The target was a MIP18 family-like domain-containing protein. Its site, approached here by a nanobody, comprised a loop near the N terminus, a central helix with its preceding loop, and the C-terminal helix.

Target sequence: MIEELSEENVRKILSVVKHPAIDRSLLDLGILKKITVEESRVIITLALPFSGIPKQIEDYLAHSVREPIKNLGYEVEVKTTVMNQEELQKFLAMEKEAWGI

Starting nanobody: EVQLVESGGRLVRTGGSLRLSCAASGFIFGIGYMGWFRQAPGKEREVVAAIGSRGDFTWHADSVKGRFTISRDNAKNTVYLQMNSLKPEDTAVYYCAAARYYFLDAEGWDYWGQGTQVTVSS

Backbone model:
């Protein structure tokens, strides 16, 4: 399929991955914050809207972005961080729109 | 206003099955997680299962894994708990709950039903 993986290709592949509780992609929500592609390894940084997100949810999010890239034969490292204020405001706006409130 | 109404709790024999329902009304769209909690006499309320708004994410406590299954029907705004292989220790008041963002403990949940009693006899 893809012989060489680029940051842009990874982002496109992951653009369809949705949040477990919000009908929006992780990309649109700003959770998929950063992608770094090395020769045989992809590092994905997820920005979470709050500290203290339950481990079950954090693990679900990590799995959802890891597996599509791992299935292409790449090693994947998933890192997490907490959104800054600007990122959080964007997330909350998208969340509100998705929930119809 | 979001309202949650449980139904289906009753007396059943050990080894029996029971299906609980939770009908949601009000502004339920956009509530990220729904779940079932239970509280036995003299014990703290504990989470039993949780489900995300699209149904793709589900989680079950180890004590009920393989026996209980949470599911949802978004067209009916209803969440279910199928309870199989019931044991006397499953006896409790079962509560439906909803949260926008959640913690596994009860304090993180915003909306609660009134509860439905499940009693499992030997």
């Amino acid at each position: 399929m893809i012989e060489e993986l680029s940051e842009e290709n990874v982002r496109k592949i992951l653009s369809v991955v949705k949040h477990p509780a919000i009908d929006r992609s992780l990309l649109d929500l700003g959770i998929l914050k950063k992608i770094t592609v090395e020769e045989s390894r992809v590092i994905i940084t997820l920005a979470l809207p709050f500290s203290g997100i339950p481990k079950q949810i954090e693990d679900y999010l990590a799995h959802s972005v890891r597996e599509p890239i791992k299935n292409l034969g790449y090693e994947v490292e998933v890192k997490t961080t907490v959104m800054n204020q600007e990122e959080l405001q964007k997330f909350l706006a998208m969340e509100k729109e998705a929930w119809g409130i | 206003e979001v309202q949650l109404v449980e139904s289906g709790g009753r007396l059943v024999r050990t080894g029996g099955s029971l299906r609980l329902s939770c009908a949601a009304s009000g502004f339920i769209f956009g509530i990220g997680y729904m779940g079932w909690f239970r509280q036995a006499p003299g014990k703290e309320r504990e989470v039993v299962a949780a489900i995300g708004s699209r149904g793709d994410f589900t989680w079950h406590a180890d004590s009920v894994k393989g026996r209980f299954t949470i599911s949802r029907d978004n067209a009916k705004n209803t969440v279910y708990l199928q309870m199989n292989s019931l044991k006397p220790e499953d006896t409790a008041v079962y509560y439906c709950a909803a949260a926008r963002y959640y913690f596994l403990d009860a304090e993180g949940w915003d909306y609660w039903g009134q509860g439905t009693q499940v009693t499992v006899s030997s």

All structures and binding effects described here were computed, and none was measured. Residues are numbered sequentially along each chain, without an antibody numbering scheme.

At the outset, the binder's CDR1 and CDR2 lay against the target's K18–A21 loop and Q56, I57 and Y60 of the central helix, while CDR3 reached target F50, Q56, F91 and E95. Each mutant was made from the incumbent, the best design so far, and compared with it.

The first mutant, G32→M with R100→H, was predicted to bind more weakly than the incumbent. G32 in CDR1 had grazed target A21 and W99, and R100 in CDR3 had formed a salt bridge with target E95. The mutant could not be placed reliably, so added bulk and lost charge both remained possible causes.

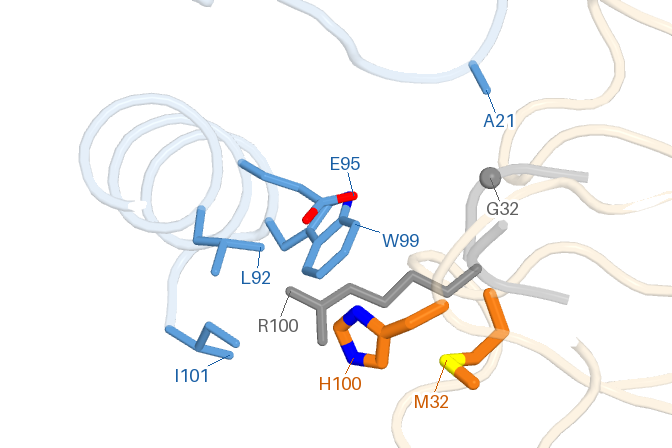
G32→M and R100→H near target A21, E95 and W99, with old side chains gray, new ones orange and target residues blue. Only one of the repeated predictions is pictured each time, with dashes for its possible hydrogen bonds; the description keeps to bonds found in a majority of the models.

Taken alone, G32→E made a worse binder than the incumbent in the model. No dependable pose emerged, but the glycine's position beside target A21 and W99 suggested little room for a long side chain.

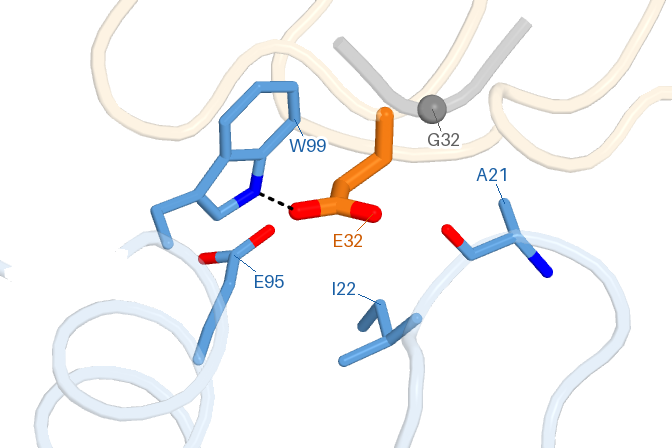
G32→E beside target A21, I22, E95 and W99.

Given Y101→W in CDR3, the model expected diminished binding. The tyrosine had rested against target F50, F91 and E95. Aromatic neighbours often suit tryptophan, but its broader, rigid ring may not have fitted here; the mutant's placement was too uncertain to tell.

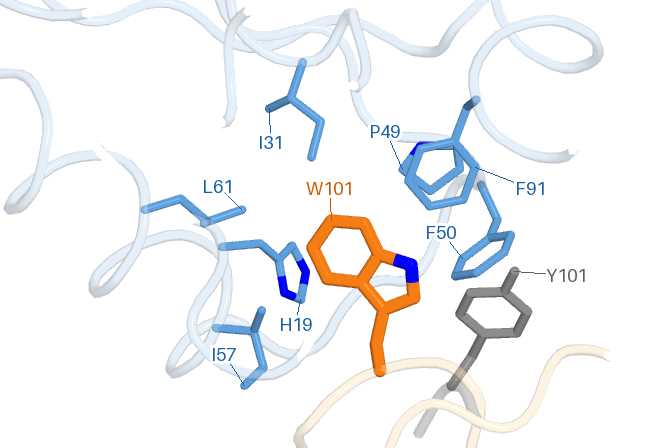
Y101→W with target P49, F50 and F91.

With R54→K in CDR2, the binder was expected to bind less tightly. Arginine had lain along target K18 and hydrogen-bonded to the backbone of target H19. Lysine gave no trustworthy pose, but since it preserved the charge, the reach and hydrogen-bonding geometry of the guanidinium group probably mattered.

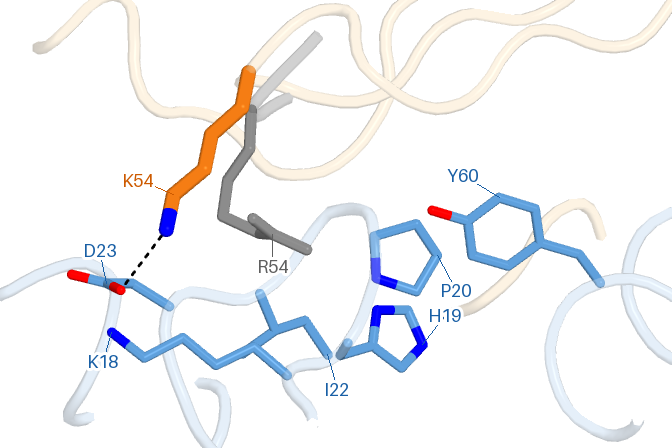
R54→K near target K18, H19 and P20.

The next mutation, I31→S in CDR1, appeared in the model to enhance binding. Isoleucine had only brushed target W99, whereas serine hydrogen-bonded to the backbone of target A98. Nearby, binder I28 met target G100, and binder G32 formed a main-chain hydrogen bond with target A21. Binder S53 exchanged its bond to the A21 backbone for a main-chain bond with target P20. A small polar residue seemingly let the loops settle against the target's backbone. This mutant became the incumbent.

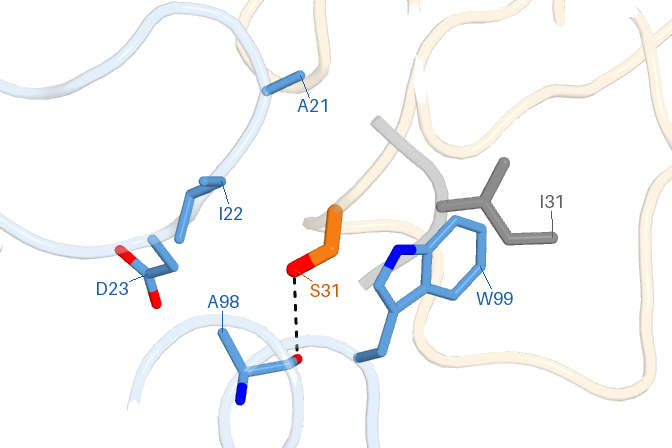
I31→S near target A21, A98 and W99, with the old binder laid onto the new pose.

The mutant combining Y33→L in CDR1 and Y102→L in CDR3 behaved computationally as a compromised binder. Position 33 kept target A21 but lost I57, while position 102 kept target I57 but traded P54 and Q56 for H19 and A21. Binder D56 and F57 also parted from target Y60 and Q56, respectively. Poorer coverage of the central helix may have outweighed gains along the C-terminal helix, though neither mutation could be blamed individually.

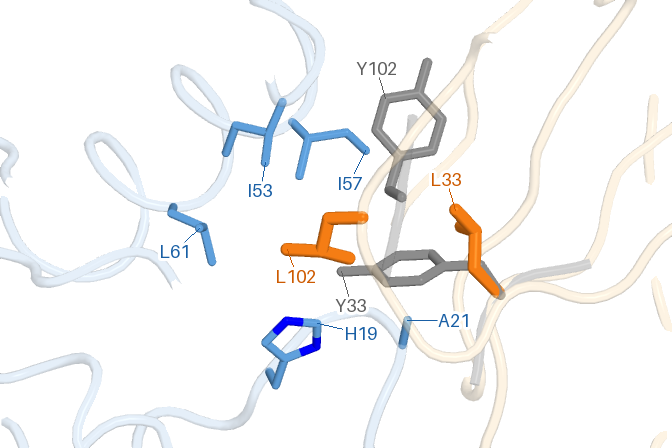
Y33→L and Y102→L near target H19, A21 and I57, with the old binder laid onto the new pose.

The D56→E mutant in CDR2 was predicted to bind on par with the incumbent. Aspartate had leaned on target Y60, and the longer glutamate hydrogen-bonded to it instead. The exchange was apparently an even one, and D56 stayed.

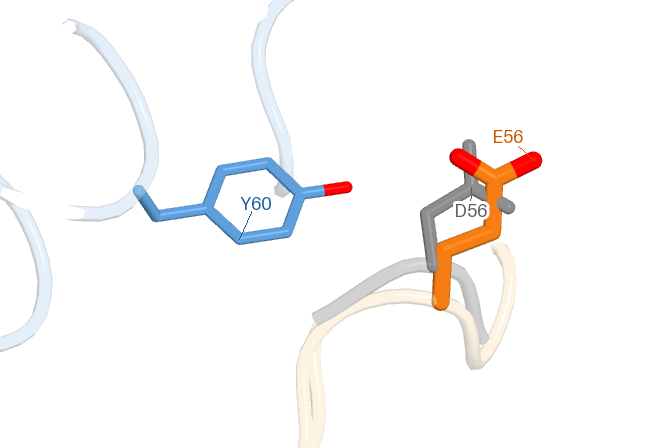
D56→E beside target Y60.

By prediction, the mutant carrying R54→D and R100→M was a far worse binder than the incumbent. R54 had engaged target K18 and H19, while R100 in this incumbent lay against target W99. No reliable complex was obtained. Removing both positive charges and adding a negative one may have been costly at a site containing target E95, but the separate effects were unresolved.

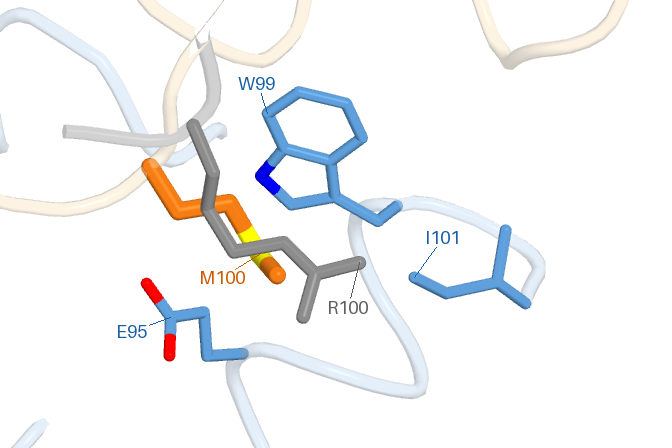
R100→M with target E95, W99 and I101.

For R54→S alone, the model expected reduced binding. Serine merely skimmed target P20, giving up both the packing against K18 and the bond to the H19 backbone. As with lysine, the result suggested that this loop called for arginine's combination of length and hydrogen-bond donors.

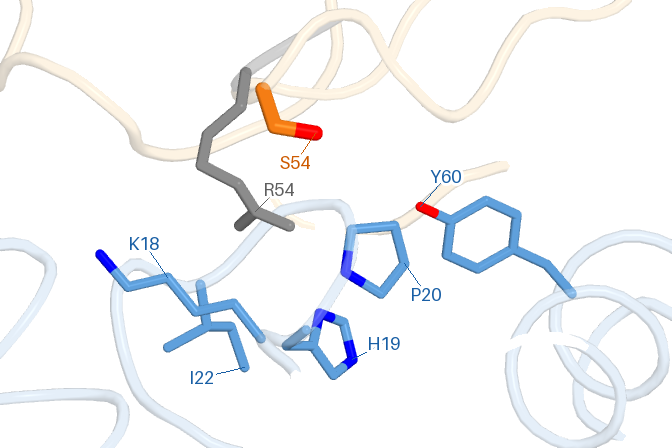
R54→S beside target K18, H19 and P20.

With G52→F in CDR2, the binder was expected to bind far less tightly. Glycine had made only glancing contact with target P20. The mutant had no well-defined pose, but a phenyl ring there plausibly obstructed the close approach of the neighbouring binder S53 to the target's backbone.

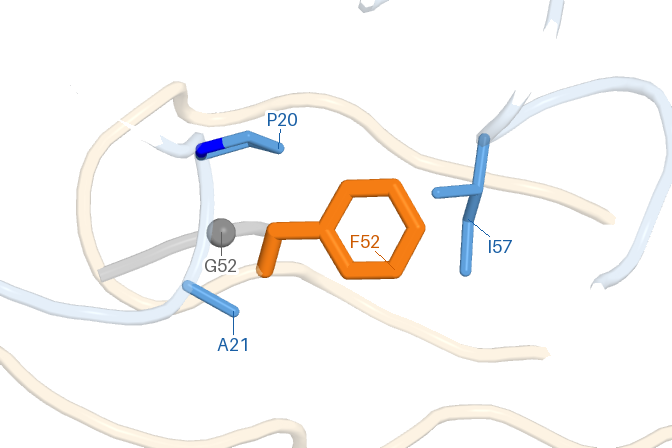
G52→F near target P20, A21 and I57.

When Y101→R in CDR3 was modelled, it appeared to enhance binding greatly. Tyrosine had contacted target F50 and E95 and hydrogen-bonded to the latter. Arginine preserved the packing and replaced the hydrogen bond with a salt bridge, while binder Y111 gained contact with target W99. Its flexible chain and charged tip probably served both the aromatic and the acidic neighbour, as tryptophan could not. The mutant, which retained S31, became the incumbent.

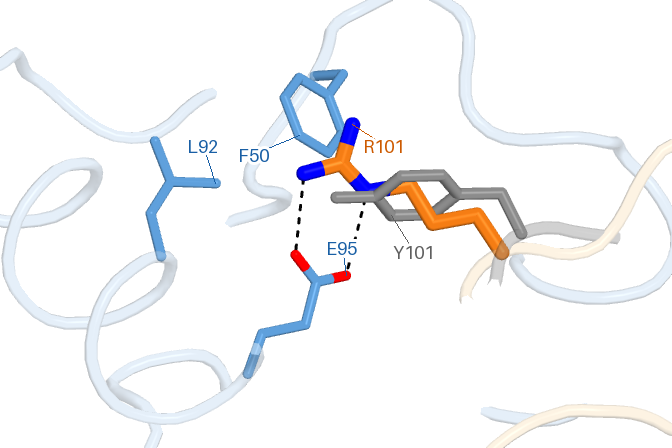
Y101→R with target F50, L92 and E95.

The CDR3 mutant R100→K with L104→N behaved in the calculations as an improved binder. Lysine still lay against target E95 and W99, but lacked the salt bridge that R100 had made to E95. Asparagine replaced leucine's packing against target Q56 with a hydrogen bond, and binder Y102 also bonded to that glutamine. Binder Y33 gained target P20, while binder I28 and D56 lost target G100 and Y60, respectively. Polar partners plausibly suited the Q56 amide, and R101 may have made the lost bridge dispensable, but neither mutation was tested alone. Both passed into the new incumbent.

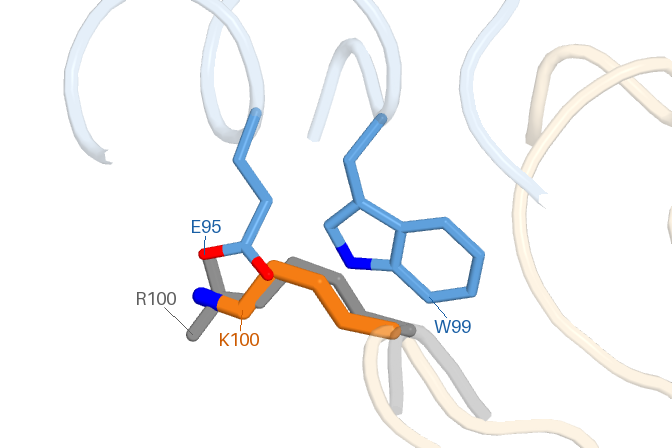
R100→K beside target E95 and W99.

The mutant pairing G52→I in CDR2 with Y111→L in CDR3 was predicted to show much weaker binding. G52 had sat at the edge of target P20, and Y111 had covered target W99 and I101. The new complex was uncertain. Crowding at position 52 would have agreed with the phenylalanine result, although loss of the tyrosine ring could also have contributed.

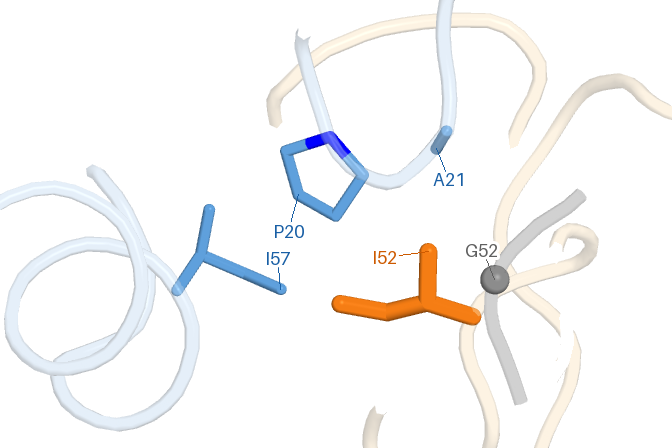
G52→I near target P20, A21 and I57.

As computed, the S53→H mutant in CDR2 was a far poorer binder than the incumbent. Serine had touched target A21 and bonded to the backbone of target P20 through both its main chain and its hydroxyl. Histidine instead bonded to the A21 backbone and packed against target A21 and I22, while binder Y111 lost target W99. The larger ring apparently could not compensate for disrupting serine's close fit.

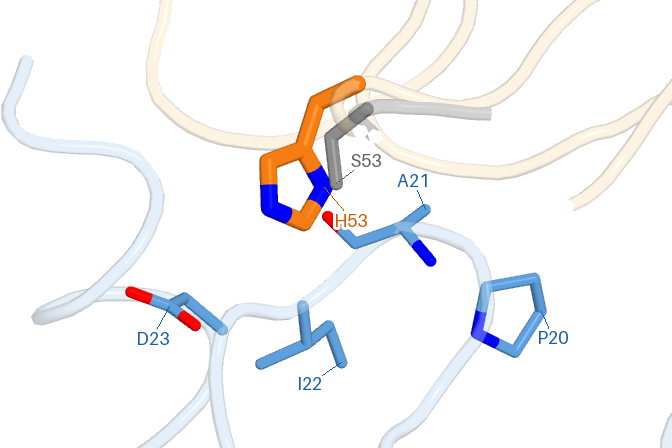
S53→H with target P20, A21, I22 and D23.

Given F27→V in CDR1 and F57→L in CDR2, the model expected sharply diminished binding. F27 had rested on target W99 and I101, whereas valine found no lasting contact. Leucine at binder position 57 retained target P20 and Y60 but lost Q56 and I57. Binder R54 and Y102 also lost their hydrogen bonds, and Y33 its contact with target P20, although R54 now touched P20 and binder D56 engaged target Y60. The smaller side chains probably could not span the surfaces that the rings had covered, though the share of each was unknown.

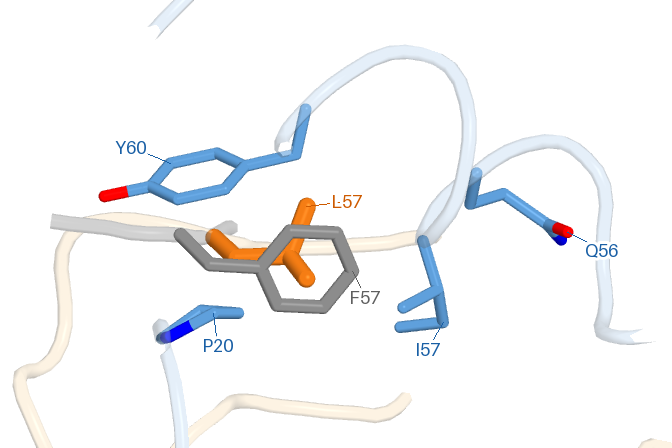
F57→L among target P20, Q56, I57 and Y60.

With N104→R in CDR3, the binder was expected to hold the target less tightly. Asparagine had hydrogen-bonded to target Q56, which arginine scarcely contacted, and the bond from binder Y102 to Q56 disappeared too. A compact amide seemed better matched to this glutamine than a long, charged chain.

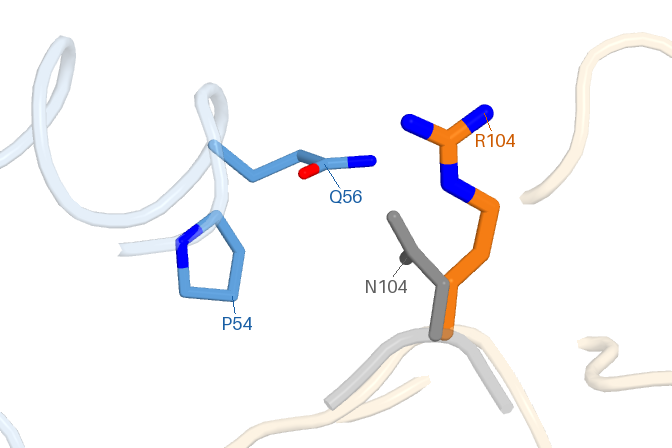
N104→R beside target P54 and Q56.

The best design of the series therefore carried I31→S, R100→K, Y101→R and L104→N. It was predicted to bind far better than the starting nanobody, and its interface was modelled with confidence.

Final nanobody: EVQLVESGGRLVRTGGSLRLSCAASGFIFGSGYMGWFRQAPGKEREVVAAIGSRGDFTWHADSVKGRFTISRDNAKNTVYLQMNSLKPEDTAVYYCAAAKRYFNDAEGWDYWGQGTQVTVSS

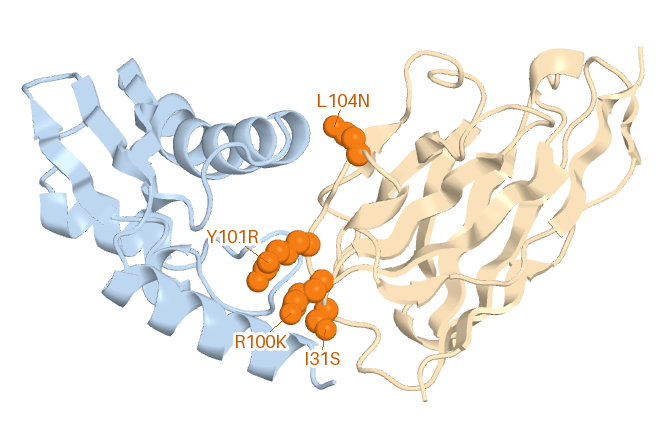
The whole final complex, with the target pale blue, the binder pale orange and side chains that differ from the start as orange spheres.

Overall, the predictions favored a binder that approached the target's backbone through small residues: serine at 31 for target A98, glycine at 32 for A21, and glycine at 52 with serine at 53 for P20. They also favored arginine at 54 for the target's K18–H19 segment and, most clearly, arginine at 101 for target F50 and E95. In the preferred design, aromatic residues at 33, 57, 59 and 102 covered the central helix, and those at 27 and 111 covered target W99 and I101. Lysine at 100 and asparagine at 104, the latter facing target Q56, were favored as a pair. The predictions argued against larger side chains at 32, 52 or 53, shorter ones at 54, tryptophan at 101, arginine at 104, and paired replacements of interface rings with smaller aliphatic groups.